A histidine on one strand of a bacterial ParE-like toxin domain-containing protein offers a binder both a flat ring to lean on and nitrogens for hydrogen bonds. Here a nanobody against that protein was mutated in rounds, each starting from the best design so far, the baseline. All structures and binding effects were computed, and none was measured.

The target sequence: MICGQAGVAIYKASHTFWACYRKLPRNIQQLADKKFELLKQNPRHPSLRLKKTGSHWAARINRDYRALAIEDGDMLIWVWIGKHDEYTRRLG

The starting nanobody: EVQLVESGGGQVETGGSLRLSCQASGSTDNIFLMAWFRQRPGKEREFVATILMGDGLATYGSSVKGRFTISRDNAKSTVYLQMNSLKPEDTAVYYCYAAEGGKKSWGQGTQVTVSS

Predicted structure:
Amino acid sequence: MICGQAGVAIYKASHTFWACYRKLPRNIQQLADKKFELLKQNPRHPSLRLKKTGSHWAARINRDYRALAIEDGDMLIWVWIGKHDEYTRRLG
Amino acid sequence: EVQLVESGGGQVETGGSLRLSCQASGSTDNIFLMAWFRQRPGKEREFVATILMGDGLATYGSSVKGRFTISRDNAKSTVYLQMNSLKPEDTAVYYCYAAEGGKKSWGQGTQVTVSS
Repeated sequence: MICGQAGVAIYKASHTFWACYRKLPRNIQQLADKKFELLKQNPRHPSLRLKKTGSHWAARINRDYRALAIEDGDMLIWVWIGKHDEYTRRLG
Repeated sequence: EVQLVESGGGQVETGGSLRLSCQASGSTDNIFLMAWFRQRPGKEREFVATILMGDGLATYGSSVKGRFTISRDNAKSTVYLQMNSLKPEDTAVYYCYAAEGGKKSWGQGTQVTVSS
């Protein structure tokens, strides 16, 4: 069920996501837009590398950038986008 | 490993308020976001609120927006959930959740009971 189809909005981008998005380089914003269109069409597309951990999900924008969502029922609420180093740097 | 301990649950009348706390301990420097989920009787666990630990930006589930406020204290590795205008439908076990670079942690839960 992370399947966006036929005008049903099962994905939301939150205010916090857009705050992060506005900080991205222009070319990464464009790539993110493309990846989110792909997500709506085929959430299982391999290039997305959509992955669930507990109640959050990660998607790959490219080698260096990731997006994160929180599950809310059948919906994903996207709450962050940013550098992979930022995401994993919080580990180190 | 991160351990999460919730507190502040209890019984309150409709229209009342409670404040939940969740303190993280262990390797807490890597926590990216923290969140509250709840499980109402006979229901699946559902999202309540989340906060990005870096900038404090918060997102809420639709059933609690305007009534609940999530906040954080990074110095104490603690998040709070201020619950106002409580309804019987808010009766649930409330769980703290932390996400770190591909890992997750859950608290044990704290019971909130809202009587009519």

Residues are numbered sequentially along each chain, without an antibody numbering scheme. At the start, that histidine, the target's H56, met Y97 and A99 of the binder's CDR3. CDR2 lay against the target helix bearing T16 and K23, while CDR1 reached the target's hydrophobic L68, I70 and W80.

Round 1 combined L52->Y in CDR2 with G102->L and K104->I in CDR3. L52 had rested on the target's W80, the G102 backbone had hydrogen-bonded to its Y87, and K104 had lain along its T53 and G54. The mutations yielded a binder predicted to grip far less firmly than the baseline. The pose shifted, bringing Y52 to the target's T16, A19 and K23, L102 to its R66, L68 and W80, and I104 to its H56. Added bulk may have displaced the binder, though no single mutation could be blamed.

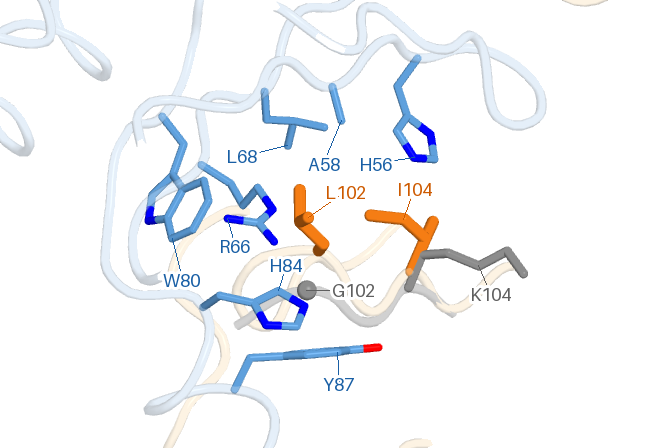
G102->L and K104->I near target H56, R66, L68 and W80, with the old binder laid onto the new pose, old side chains gray, new ones orange and target residues blue. Each close-up shows one of several predicted models, with close polar atoms joined by dashes; a bond that most other predictions lack is treated as absent in the text.

Round 2 paired S27->R in CDR1 with G101->E in CDR3. S27 had no steady target contact, and G101 only grazed the target's Y87. This variant's predicted binding was stronger than the baseline's, and both mutations were kept. E101 hydrogen-bonded to the target's H84 and lay against Y87 and T88, while the backbone of binder E100 gained a bond to target H56. R27 stayed clear of the target, so the glutamate was the likelier contributor, although it was not tested alone.

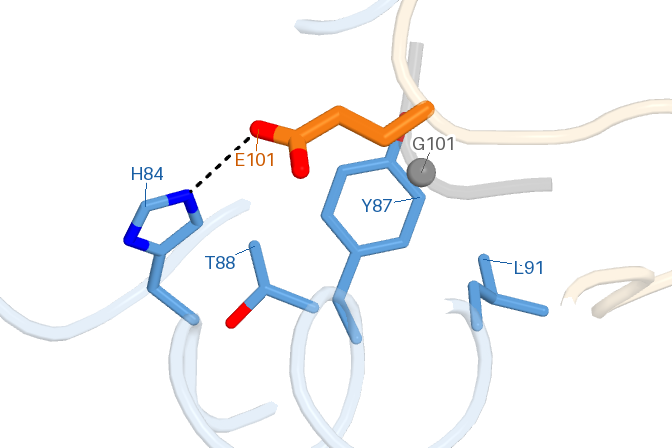
G101->E beside target H84, Y87, T88 and L91.

Round 3 tried L57->F in CDR2, where the leucine sat against the target's T16. With this mutation, predicted binding weakened sharply. No reliable pose emerged, so the idea that the ring was too large remained a guess.

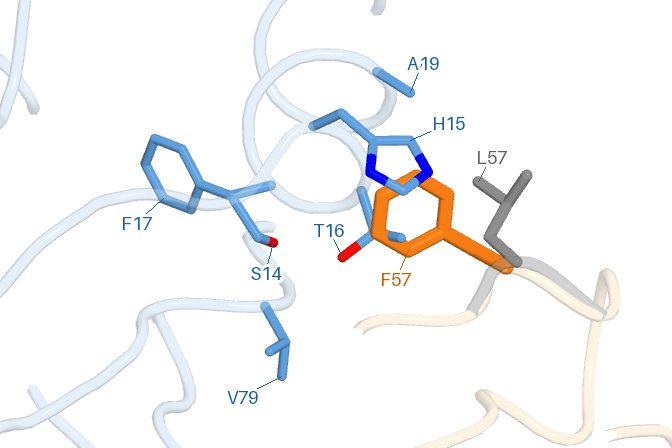
L57->F near target H15, T16 and A19, with the variant laid onto the earlier design's pose.

Round 4 made I31->G, removing a CDR1 side chain that only brushed the target's L91. Compared with the baseline, this produced looser modelled binding. The glycine still brushed L91, and the contacts did not explain the loss. Isoleucine may have helped hold the loop in a shape that flexible glycine could not.

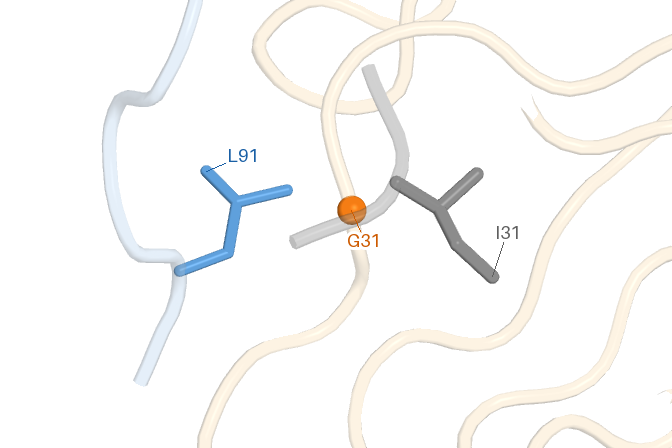
I31->G beside target L91.

Round 5 brought together N30->R, F32->V and K104->E. N30 had barely reached the target's R90, F32 had lain on its L68 and Y87, and K104 on its G54. The resulting binder was predicted to grip more firmly and became the baseline. R30 met the target's T88, the smaller V32 fitted against L68 and W80, and E104 lay along T53 and G54, hydrogen-bonding to the S55 backbone. Elsewhere, binder E101 reached target R66. An acid at 104 may have suited a region with lysines nearby, but credit belonged to the three mutations together.

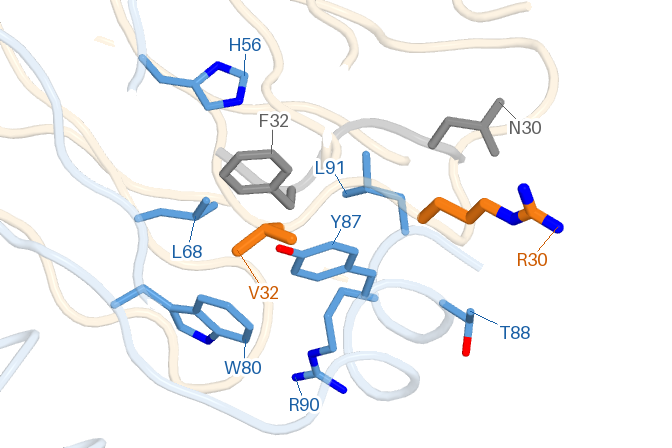
F32->V and N30->R near target L68, W80, Y87 and T88.

Round 6 applied L57->F to the new baseline, whose leucine still touched the target's T16. This variant's computed binding was weaker than the baseline's. The ring reached both T16 and A19 on the target, while binder E104 lost touch with target G54. Covering more of the helix did not help, perhaps because a rigid ring fitted it less comfortably than leucine.

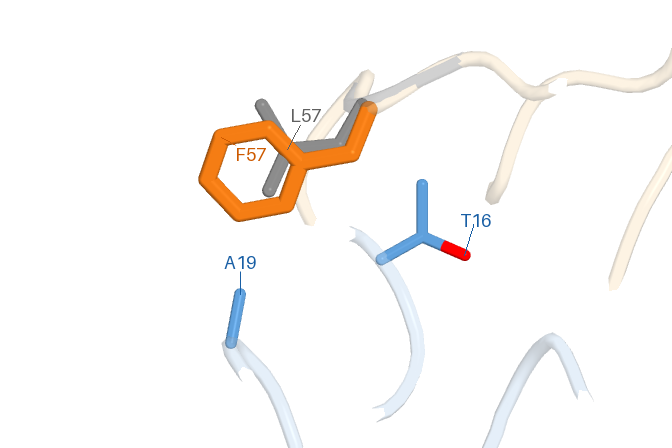
L57->F beside target T16 and A19.

Round 7 tested D29->T at a CDR1 position that skimmed the target's Y87 and T88. Predicted binding held steady, and the baseline stayed. Threonine skimmed the same residues, suggesting that the charge mattered little at this edge.

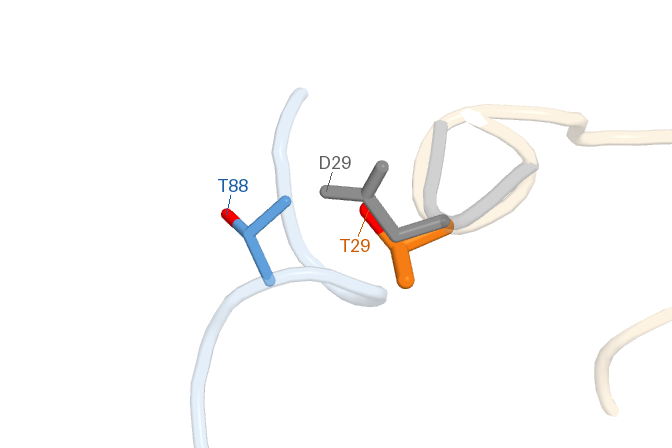
D29->T beside target T88.

Round 8 joined T59->S in CDR2 to A99->L in CDR3. T59 had hydrogen-bonded to the target's S14 and T16 and nestled against S14 and V79, while A99 had touched its H56. The pair produced much looser predicted binding than the baseline. Serine kept the hydrogen bonds but lost the close packing, and L99 spread onto the target's L68 as binder V32 lost contact with it. The missing methyl group, crowding by leucine, or both could have been responsible.

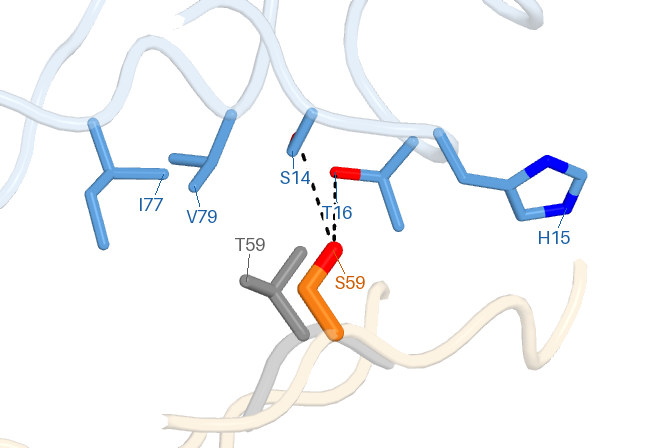
T59->S among target S14, T16 and V79.

Round 9 introduced G54->Q in the binder's CDR2, where the backbone had hydrogen-bonded to the target's R90. It yielded a binder expected to grip about as firmly as the baseline, and it was not kept. Glutamine bonded to the target's W80 instead, so one polar contact may simply have replaced another.

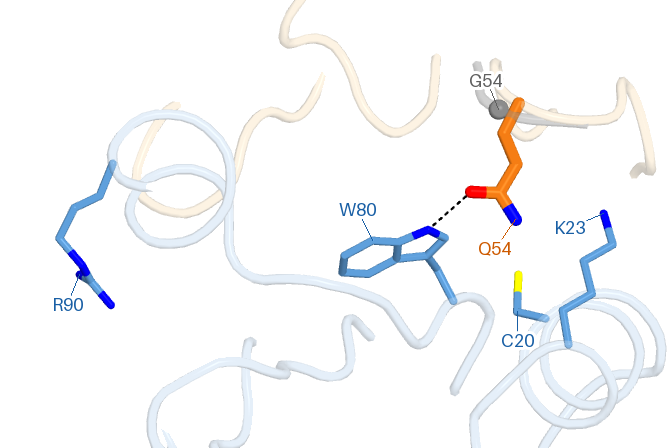
Binder G54->Q near target K23, W80 and R90.

Round 10 combined L57->F and T59->S, altering the leucine on the target's T16 and the threonine among its S14, T16 and V79. This variant's predicted binding was far weaker than the baseline's. F57 again covered T16 and A19, and S59 again kept its hydrogen bonds without touching V79. Because L57->F alone had cost less on this same baseline, the comparison pointed to threonine's methyl group as a useful part of the fit.

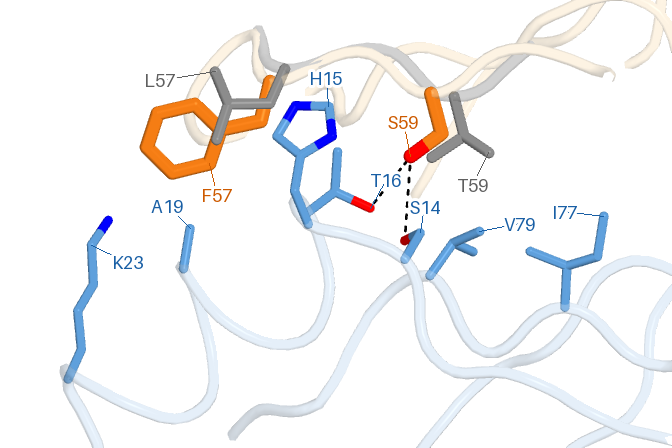
T59->S and L57->F near target S14, T16, A19 and V79.

Round 11 repeated L57->F and T59->S and added E100->Q, at a residue whose backbone bonded to the target's H56. With all three, modelled binding weakened greatly. Q100 preserved that bond, which needs no particular side chain. F57 stretched as far as the target's K23, and S59 touched T16 but lost its hydrogen bonds. The CDR2 pair probably accounted for most of the loss.

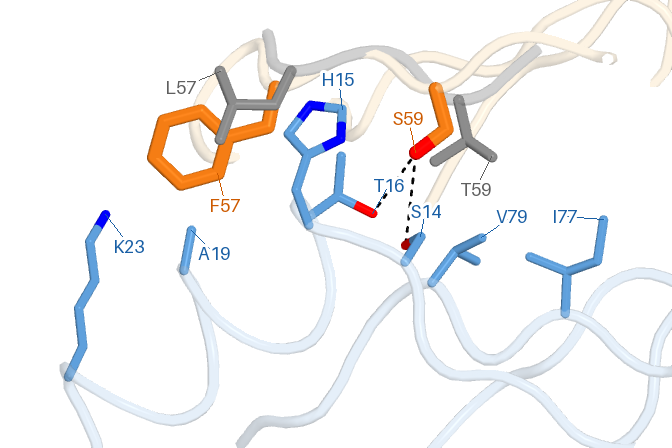
T59->S and L57->F near target S14, T16, A19 and K23.

Round 12 made G56->K at a CDR2 position with no lasting target contact. This produced roughly equivalent predicted binding, leaving the baseline unchanged. The lysine found no partner either, which probably explained the lack of effect.

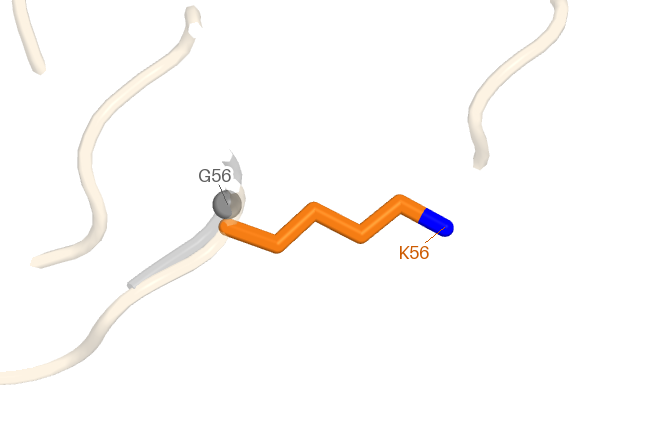
G56->K, with no target residue close enough to be drawn.

Round 13 changed CDR1 through R30->W and V32->I. R30 had leaned on the target's T88, and V32 on its L68 and W80. The binder was predicted to grip about as firmly as the baseline, which was retained. W30 only grazed the target's D85, while I32 kept valine's partners. That hydrophobic patch appeared to accept either branched side chain.

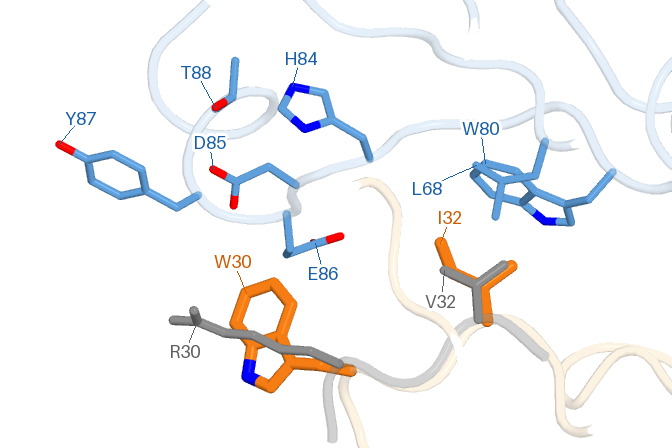
V32->I and R30->W near target L68, W80, D85 and T88.

Round 14 tried R30->F, A99->S and E104->L. The old residues had touched the target's T88, its H56, and its stretch from T53 to S55, respectively. This variant's computed binding fell far below the baseline's. F30 made no steady contact, S99 left H56, and L104 lay on T53 and H56 without glutamate's hydrogen bond. Binder E100 also lost its bond to target H56. Disturbing the arrangement around the histidine was a plausible cause, though no mutation was isolated.

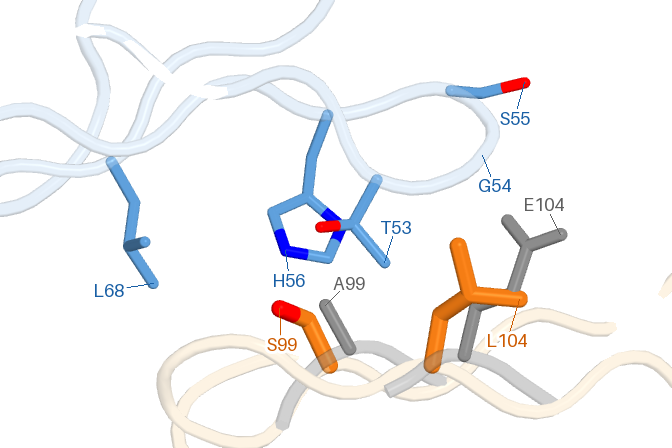
E104->L and A99->S near target T53, S55, H56 and L68.

Round 15 grouped T28->N, R30->Y and L57->F. T28 had brushed the target's L91, R30 had met its T88, and L57 its T16. With these mutations, predicted binding weakened. N28 made no steady contact, Y30 barely reached the target's Y87, and F57 sat on T16 and A19. The loss resembled that from L57->F alone, so the CDR1 changes may have mattered little.

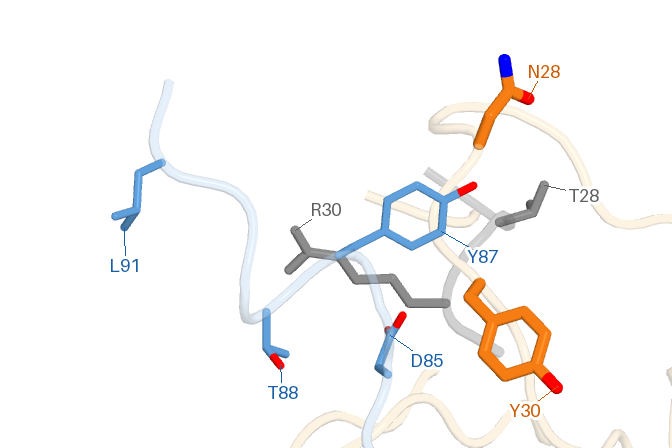
R30->Y and T28->N near target Y87, T88 and L91.

Round 16 combined L52->A, E101->R and G102->E. L52 had lain against the target's T16 and W80, E101 had formed a salt bridge with its R66 and a hydrogen bond with its H84, and G102 had skimmed its T53 and H56. The set produced much looser predicted binding than the baseline. A52 no longer reached W80. R101 gave up both of those polar contacts, though its backbone bonded to target H56, and E102 found no firm partner. Lost hydrophobic contact and a positive charge near the target's R66 could each have contributed.

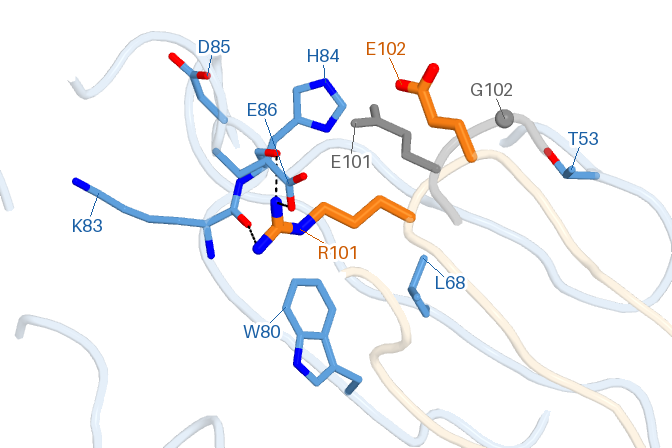
E101->R and G102->E near target T53, K83, H84 and D85.

Round 17 tested G102->Y alone, replacing the glycine that skimmed the target's T53 and H56. It yielded a binder predicted to grip more firmly than the baseline, and it was kept. The tyrosine lay against the target's K51 and A58 and hydrogen-bonded to its R66. Binder E101 lost its salt bridge to R66 but gained a backbone bond to target H56, and binder E104 lost its bond to target S55. A ring with a polar tip seemingly filled unused space well enough to outweigh those losses.

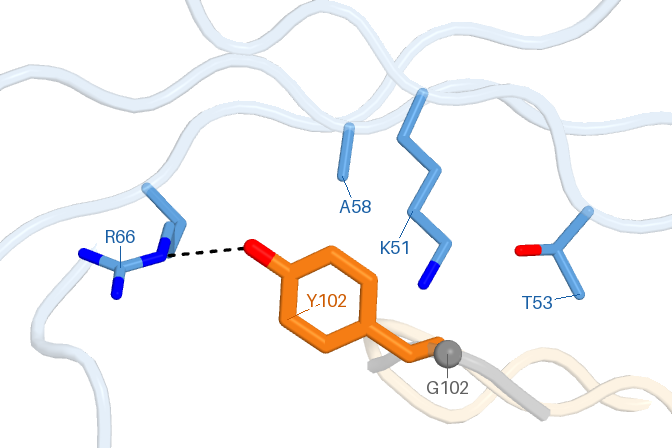
G102->Y among target K51, T53, A58 and R66.

That design was the best overall, carrying S27->R, N30->R, F32->V, G101->E, G102->Y and K104->E. Its interface was modelled with confidence, and it was predicted to bind far better than the starting nanobody.

Its sequence: EVQLVESGGGQVETGGSLRLSCQASGRTDRIVLMAWFRQRPGKEREFVATILMGDGLATYGSSVKGRFTISRDNAKSTVYLQMNSLKPEDTAVYYCYAAEEYKESWGQGTQVTVSS

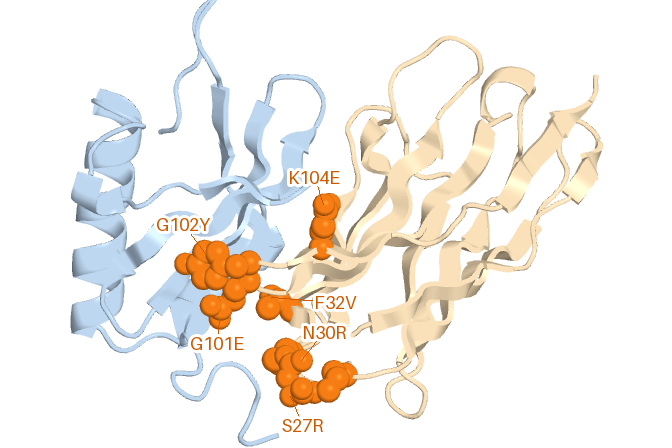
The whole final complex, with the target pale blue, the binder pale orange and side chains that differ from the start as orange spheres.

For this target, the predictions favor a CDR3 fitted closely around the target's H56, with binder Y97, a small A99 and the backbone of residues 100 and 101 all engaging it. Tyrosine at binder position 102, reaching target K51, A58 and R66, has the clearest individual support. Glutamates at 101, by target H84, and at 104, by target T53 and G54, are favored too, although each arrived with other mutations.

In CDR2, the predictions favor leucine at 52 against target W80, leucine at 57 against target T16, and threonine at 59 to supply both a hydroxyl and a methyl group. Valine or isoleucine at binder position 32 suits target L68 and W80, and isoleucine at 31 is worth keeping. The salt bridge from binder D55 to target K23 and the framework contacts with target S55, I70 and D72 are also part of the final interface, but those binder residues were never varied.

Binder positions 29, 54 and 56 look tolerant, as does 30, whose arginine ends up near the like charge of target R89. The predictions argue against phenylalanine at 57, serine at 59 and glycine at 31 and, less certainly, against replacing L52 or A99, reversing the charge at 101, or putting a hydrophobic side chain at 104.